# Designing a nanobody against bacterial chorismate mutase

How does a nanobody grip a mostly helical surface where valines and leucines lie among serines, aromatic rings and charges of both signs? This site on bacterial chorismate mutase poses that problem: a binder must cover nonpolar patches without stranding the polar groups beside them. All structures and binding outcomes here come from computation, not experiment.

Target sequence: MPLAPDACSNLDEIRTGMDAIDREIVALIARRVDYVRNAAKFKTSSANVAAPDRVAAVLKTRREWAEAAGLSGEVIEGLYRDLVSYSVSEEHKRWLELNPQG

Starting nanobody: QVQLVESGGGLVQPGGSLRLSCAASGFTGTININNWYRQVPGQGLEWVTSIYKHGTTEYADSVKGRFTVSRDNPKSTVSLQMNSLKPEDTGVYYCMALDWGLGLTLHWGQGTQVTVSS

Co-folded model of the target and the binder:
């Protein structure tokens, strides 16, 4: 178990803590992408894979969550734009596997 | 108005090479993700490759090592270099963009025919 941030005595201990957190972040991103891929089976066309109303709601709430956590809403929203576009692209690849005629 | 236009398709013998281009217009910056798909005769669309706005690339197993995707941001073009072509690579190749406008949207080109045959 890595030390708490304020209990670290040197940069190596800080980096150990950061690495542990980043492993969790990557695993959670993978789980999120898996949920998005599994949404493909409920979509009826290539065009509606992007789900624009849902995406707008996601960006708004993640900005709000970031601000409530003391982070920049704008910076966190930017990270989510990249994550959403990646996961939607993965969903679209899955949708075409399920609907190969388009 | 956003447009993607593919070019560079043609007839080539097995083992040959082709370079496809996808010219993008109406986009306001680096496109988030560009994908190439192909429609193989008698089959559905097959994902071929992706290039992300930060330069990372991914390839389908069937083309890995033979195809290279690249992007020229000043020219707003994405290119697909296809080497060691096989008859099973025959199909219509489509450029696609996933990008942010008013929301996240998908854009398709018209396709360009690639035929690999002796």
């Amino acid at each position: 178990m890595p030390l708490a941030p304020d209990a670290c005595s040197n940069l190596d201990e800080i980096r150990t803590g950061m690495d542990a957190i980043d492993r969790e972040i990557v695993a959670l991103i993978a789980r999120r992408v898996d949920y998005v891929r599994n949404a493909a089976k409920f979509k009826t066309s290539s065009a509606n894979v992007a789900a624009p109303d849902r995406v707008a709601a996601v960006l708004k709430t993640r900005r709000e969550w970031a601000e409530a956590a003391g982070l920049s809403g704008e910076v966190i929203e930017g990270l989510y734009r990249d994550l959403v576009s990646y996961s939607v692209s993965e969903e679209h690849k899955r949708w075409l596997e399920l609907n190969p005629q388009g | 108005q956003v447009q993607l236009v593919e070019s560079g398709g043609g007839l080539v013998q097995p083992g040959g090479s082709l370079r496809l281009s996808c010219a993008a217009s109406g986009f306001t910056g680096t496109i988030n993700i560009n994908n190439w798909y192909r429609q193989v005769p008698g089959q559905g669309l097959e994902w071929v490759t992706s290039i992300y706005k930060h330069g990372t690339t991914e390839y389908a197993d069937s083309v890995k090592g033979r195809f290279t995707v690249s992007r020229d941001n000043p020219k707003s073009t994405v290119s697909l270099q296809m080497n060691s072509l096989k008859p099973e690579d025959t199909g219509v190749y489509y450029c696609m963009a996933l990008d942010w406008g008013l929301g996240l949207t998908l854009h398709w080109g018209q396709g360009t025919q690639v035929t690999v045959s002796s």

Residues are numbered sequentially along each chain, not by an antibody scheme. Every replacement is in the nanobody, and each trial is made on, and compared with, the running best.

## The CDR3 and CDR1 surfaces

Q: What do L102->D and L106->I do together in CDR3?

A: Predicted binding is improved, and both enter the running best. Position 102 has no lasting contact before or after, while I106 keeps leucine's contact with target H92. Binder M96 now meets H92 too, and binder W108 gains a hydrogen bond to target S46 and contact with target L96, although binder Y37 loses its hydrogen bond to H92. Closer packing here may explain the gain, but neither replacement can be credited alone.

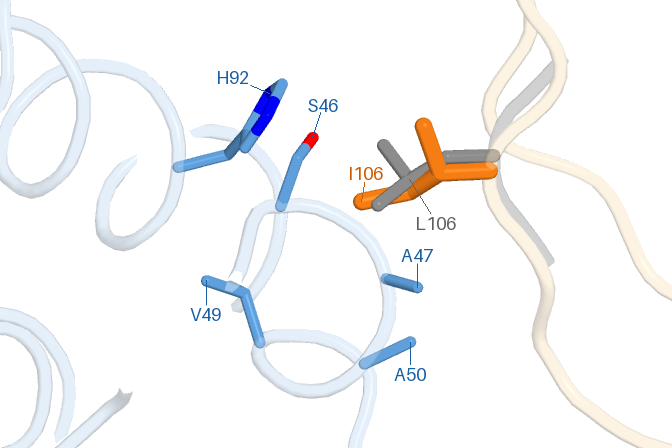
L106->I near target S46, V49, A50 and H92, with the old side chain gray, the new one orange and target residues blue. These views use one predicted model apiece and draw its polar contacts as dashes; a bond that most other predictions lack is treated as absent in the text.

Q: How does I33->M fare in CDR1?

A: It underperforms in silico and is dropped. The side chain shifts from target S85 to S89. New hydrogen bonds form elsewhere, but binder S50 loses its bond to target K93, and binder M96 and L98 lose contact with H92 and S89, respectively. Flexible methionine may support its neighbors less well than compact isoleucine.

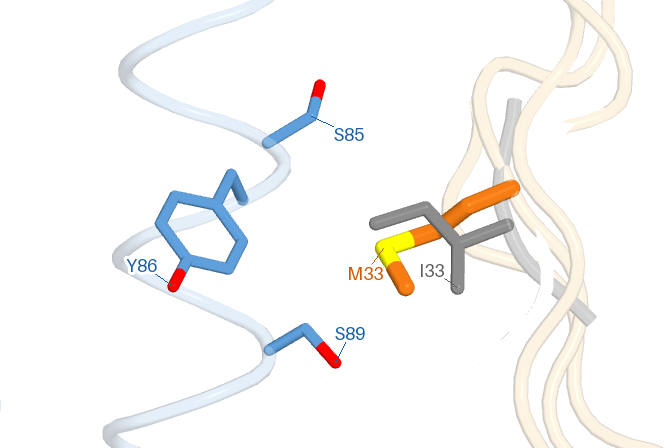
I33->M beside target S85, Y86 and S89.

## CDR2 and the first half of CDR3

Q: What follows from Y52->M with E58->N in CDR2?

A: Predicted binding is sharply reduced, so neither is kept. Binder Y52 normally rests against target Y86, while E58 forms a salt bridge with target K93 despite lying near the like-charged E90. The variant has no reliably modelled placement, so its contacts are unknown. Losing the ring, the charge or both could be responsible.

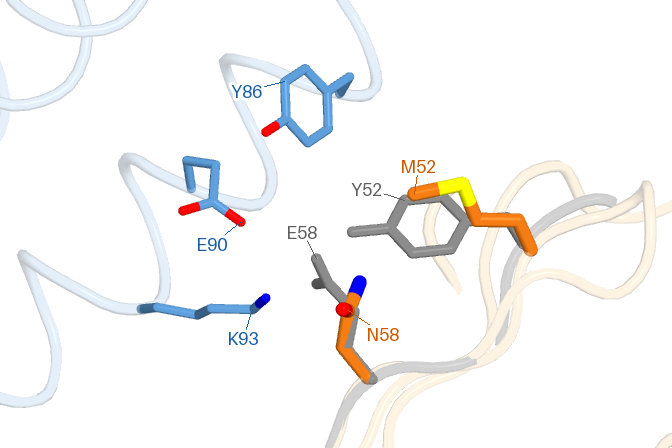
Y52->M and E58->N near target Y86, E90 and K93, with the variant laid onto the earlier design's pose.

Q: What about M96->I at the base of CDR3?

A: This replacement is expected to enhance affinity and joins the running best. Isoleucine preserves methionine's contact with target H92. Binder I106 now also reaches target V49 and A50, while binder L98 leaves S85. The stiffer, branched side chain may help seat the loop against these small nonpolar residues.

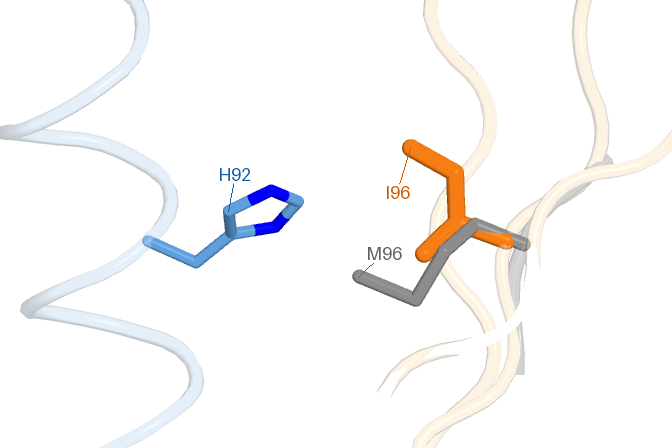
M96->I next to target H92.

Q: How does Y52->R perform on its own?

A: It underperforms badly in silico and is discarded. Arginine replaces the ring that meets target Y86, and no dependable pose emerges. Changing position 52 alone is thus enough for a large predicted loss, perhaps because a flexible chain cannot reproduce that aromatic contact.

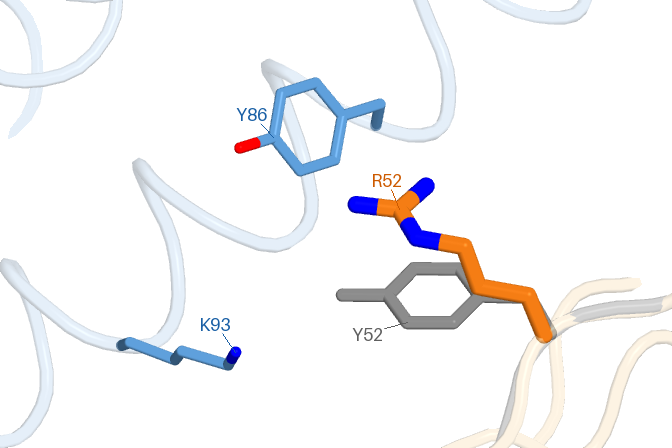
Y52->R near target Y86 and K93, with the variant laid onto the earlier design's pose.

Q: What happens with L98->I and D99->A in CDR3?

A: The pair outperforms the running best in silico and is carried forward. I98 retains leucine's contact with target S89 but gives up V88, and position 99 stays clear of the target. Binder N32 gains a hydrogen bond to target D82. These contacts explain little, and the two replacements' contributions cannot be separated.

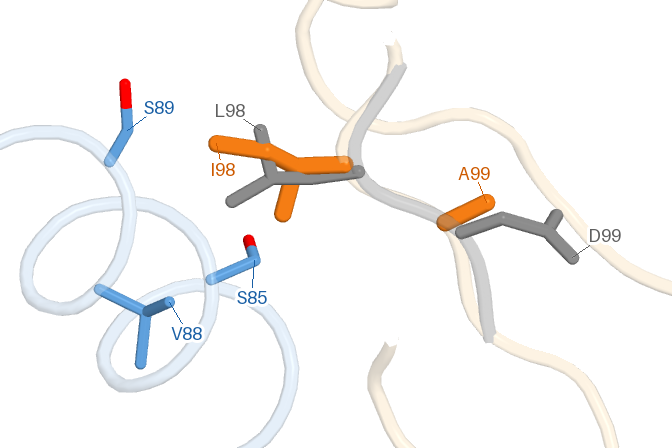
L98->I and D99->A near target S85, V88 and S89.

Q: How does CDR2 respond to S50->N with Y52->K?

A: Predicted binding is greatly reduced, and both are dropped. The original serine hydrogen-bonds to target K93 and the tyrosine meets Y86, but the variant cannot be placed with confidence. The result again fits a need for a ring at 52, leaving the effect of S50->N unresolved.

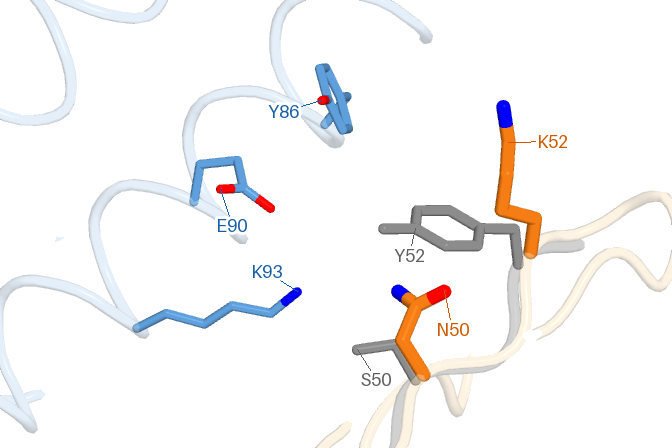
S50->N and Y52->K near target Y86, E90 and K93, with the variant laid onto the earlier design's pose.

## The middle of CDR3, and CDR1

Q: What is the effect of W100->I with T105->Y?

A: Together they are expected to reduce affinity and are not retained. Binder W100 spans target V55, L59, R81 and V84, whereas isoleucine reaches only R81. Y105 trades threonine's glancing contact with target A50 for packing against P52. Binder L104 adds contacts with A50 and V55, and binder G101's backbone hydrogen-bonds to R81. These gains may not repay the loss of the broad indole ring.

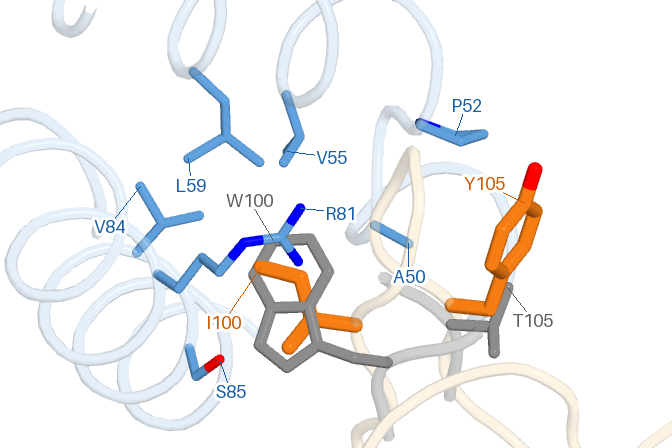
W100->I and T105->Y among target A50, P52, V55, L59, R81 and V84.

Q: Does G101->E matter in CDR3?

A: Predicted binding is essentially unchanged, and glycine stays. Neither residue makes a persistent target contact, so the added charge probably faces solvent.

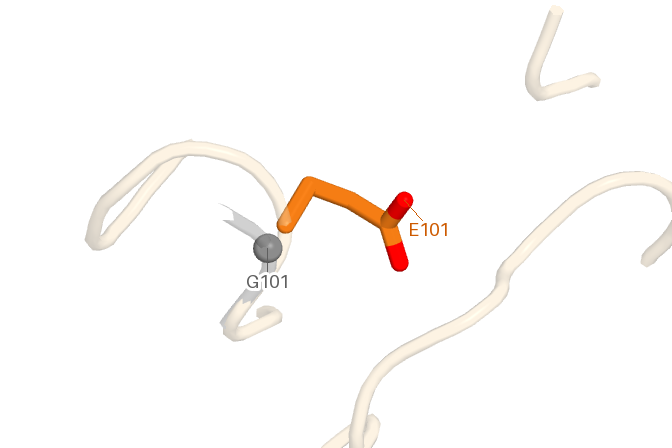
G101->E, with no target residue close enough to draw.

Q: What does I33->L do in CDR1?

A: It is expected to reduce affinity, so isoleucine remains. In the running best I33 now touches target S89, and leucine does the same, so the contacts do not explain the loss. Together with the methionine result, this suggests that isoleucine's branching near the backbone suits the position.

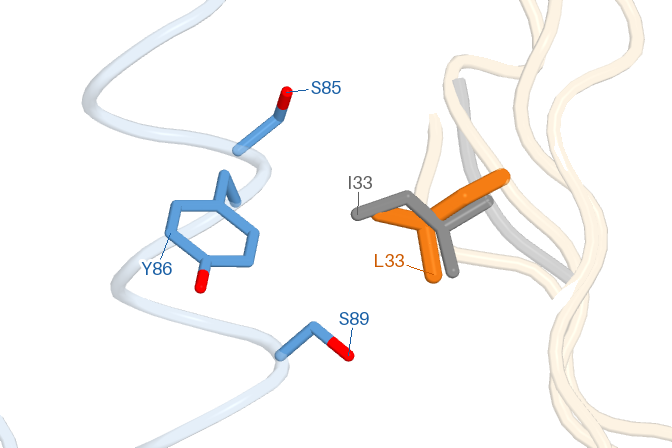
I33->L beside target S85, Y86 and S89.

Q: What comes of W100->D in CDR3?

A: Predicted binding is steeply reduced, and tryptophan stays. Aspartate forms a salt bridge with target R81 but abandons V55, L59 and V84. Binder L104 reaches V55, while binder N32 loses its hydrogen bond to D82. A charge pair appears to be a poor substitute for covering this largely hydrophobic patch.

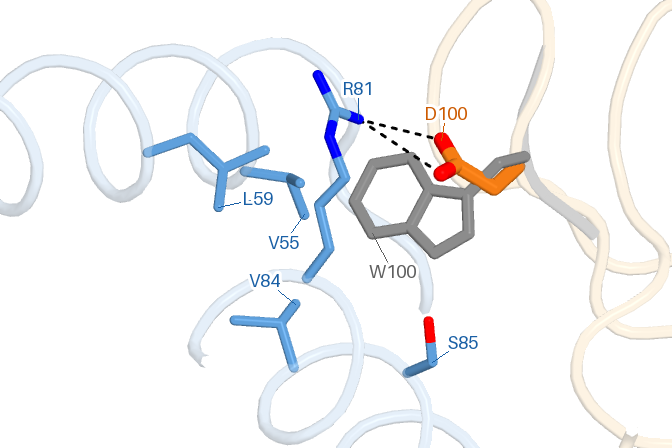
W100->D near target V55, L59, R81 and V84.

Q: How does L104->R fare in the same loop?

A: It underperforms by a wide margin in silico and is set aside. Leucine lies across target V84, S85 and V88, whereas arginine finds no stable partner. Binder I98 picks up S85, but binder I33 loses S89. The valines offer nothing to offset a buried charge, which may be why arginine does not settle there.

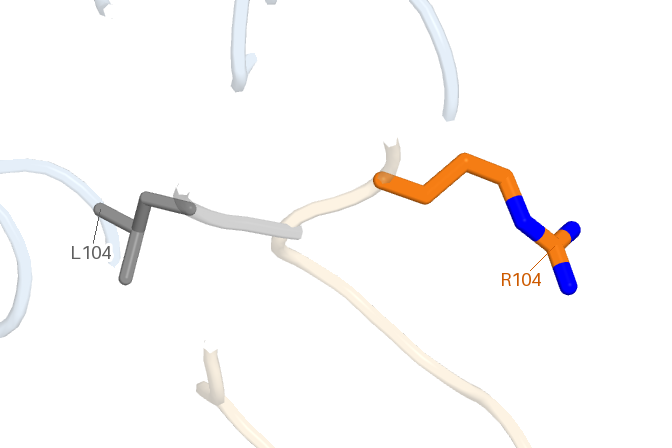
L104->R, with the old binder laid onto the new pose and no target residue close enough to draw.

Q: What if I98->L accompanies W100->D?

A: The combination is expected to reduce affinity severely and is not adopted. L98 keeps target S89 and recovers V88, but D100 only grazes R81, leaving the rest of tryptophan's patch untouched. Binder N32 again loses its bond to D82. Since W100->D alone causes a large predicted loss, it is the likelier cause.

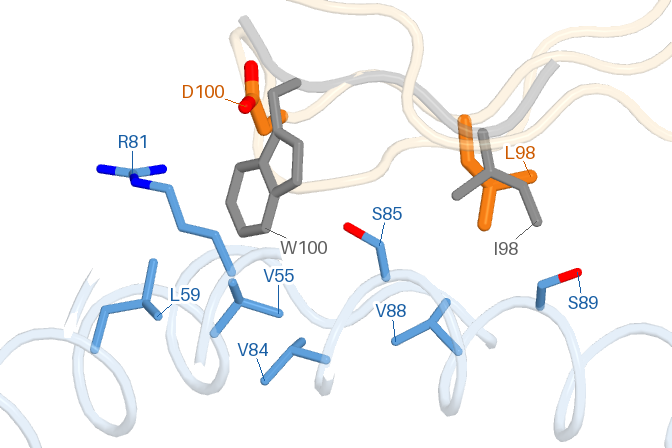
I98->L and W100->D near target V55, L59, R81, V84, V88 and S89.

## The flanks and tip of CDR3, with CDR1

Q: What results from I96->Q?

A: Predicted binding is strongly reduced, and isoleucine is retained. Glutamine hydrogen-bonds to target H92 in place of nonpolar packing. Binder L45 gains contact with target L96, but binder W108 loses its bond to S46 and I33 leaves S89. The histidine ring seems better served by a hydrophobic neighbor than a polar partner.

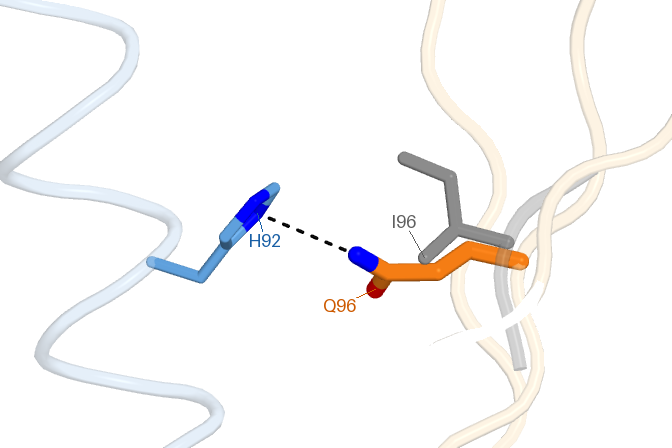
I96->Q next to target H92.

Q: What do N34->T in CDR1 and G101->E in CDR3 do together?

A: Predicted binding is about the same, so the running best stands. Neither position engages the target consistently, before or after. Binder I98 gains contact with target S85, to no evident benefit.

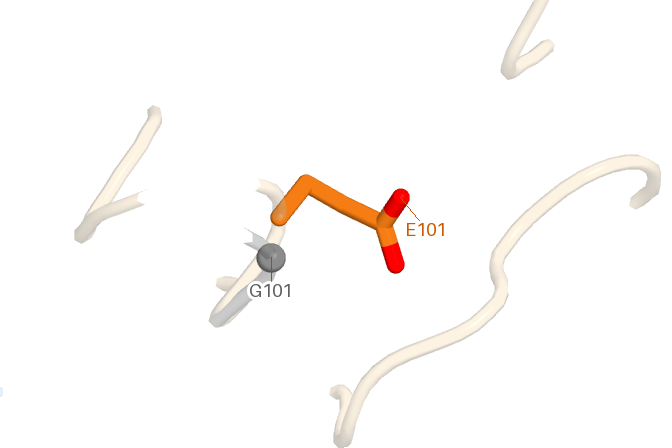
G101->E, with no target residue near enough to be shown.

Q: How does I106->T turn out in CDR3?

A: It underperforms heavily in silico and is not kept. Isoleucine touches target V49, A50 and H92, and threonine holds none of them. Binder I96 also loses H92, I33 loses S89 and W108 loses its bond to S46, although L45 gains target L96. Threonine shares isoleucine's branching but is smaller and polar, suggesting that nonpolar bulk holds this cluster together.

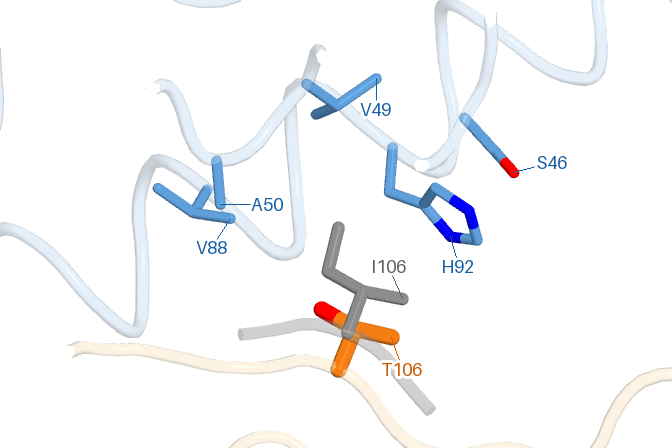
I106->T near target S46, V49, A50, V88 and H92.

## The whole interface

The overall best design carries M96->I, L98->I, D99->A, L102->D and L106->I. Its modelled interface is confident, and its predicted binding is greatly improved over the start.

Final nanobody: QVQLVESGGGLVQPGGSLRLSCAASGFTGTININNWYRQVPGQGLEWVTSIYKHGTTEYADSVKGRFTVSRDNPKSTVSLQMNSLKPEDTGVYYCIAIAWGDGLTIHWGQGTQVTVSS

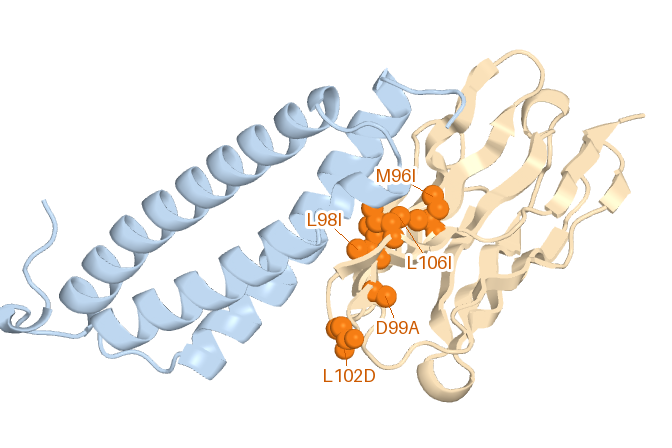
The final complex, with the target pale blue, the binder pale orange and side chains that differ from the start as orange spheres.

The predictions favor a hydrophobic CDR3 face: broad, aromatic W100 over target V55, L59, R81 and V84; aliphatic L104 against target V84 and V88; and I96 and I106 around target H92, with I106 extending to V49 and A50. They also favor binder Y52 against target Y86, and isoleucine over leucine or methionine at binder position 33. Binder I98 meets target S89, though its benefit is seen only alongside D99->A.

Polar contacts accompany this packing, from binder N32 and K53 to target D82, N35 to S89, S50 and E58 to K93, and W108 to S46, but none is tested in isolation. Binder positions 34 and 101 appear tolerant of the replacements tried. The predictions argue against removing the rings at binder positions 52 and 100, and against polar or charged side chains at 96, 100, 104 and 106, even where these offer a new hydrogen bond or salt bridge.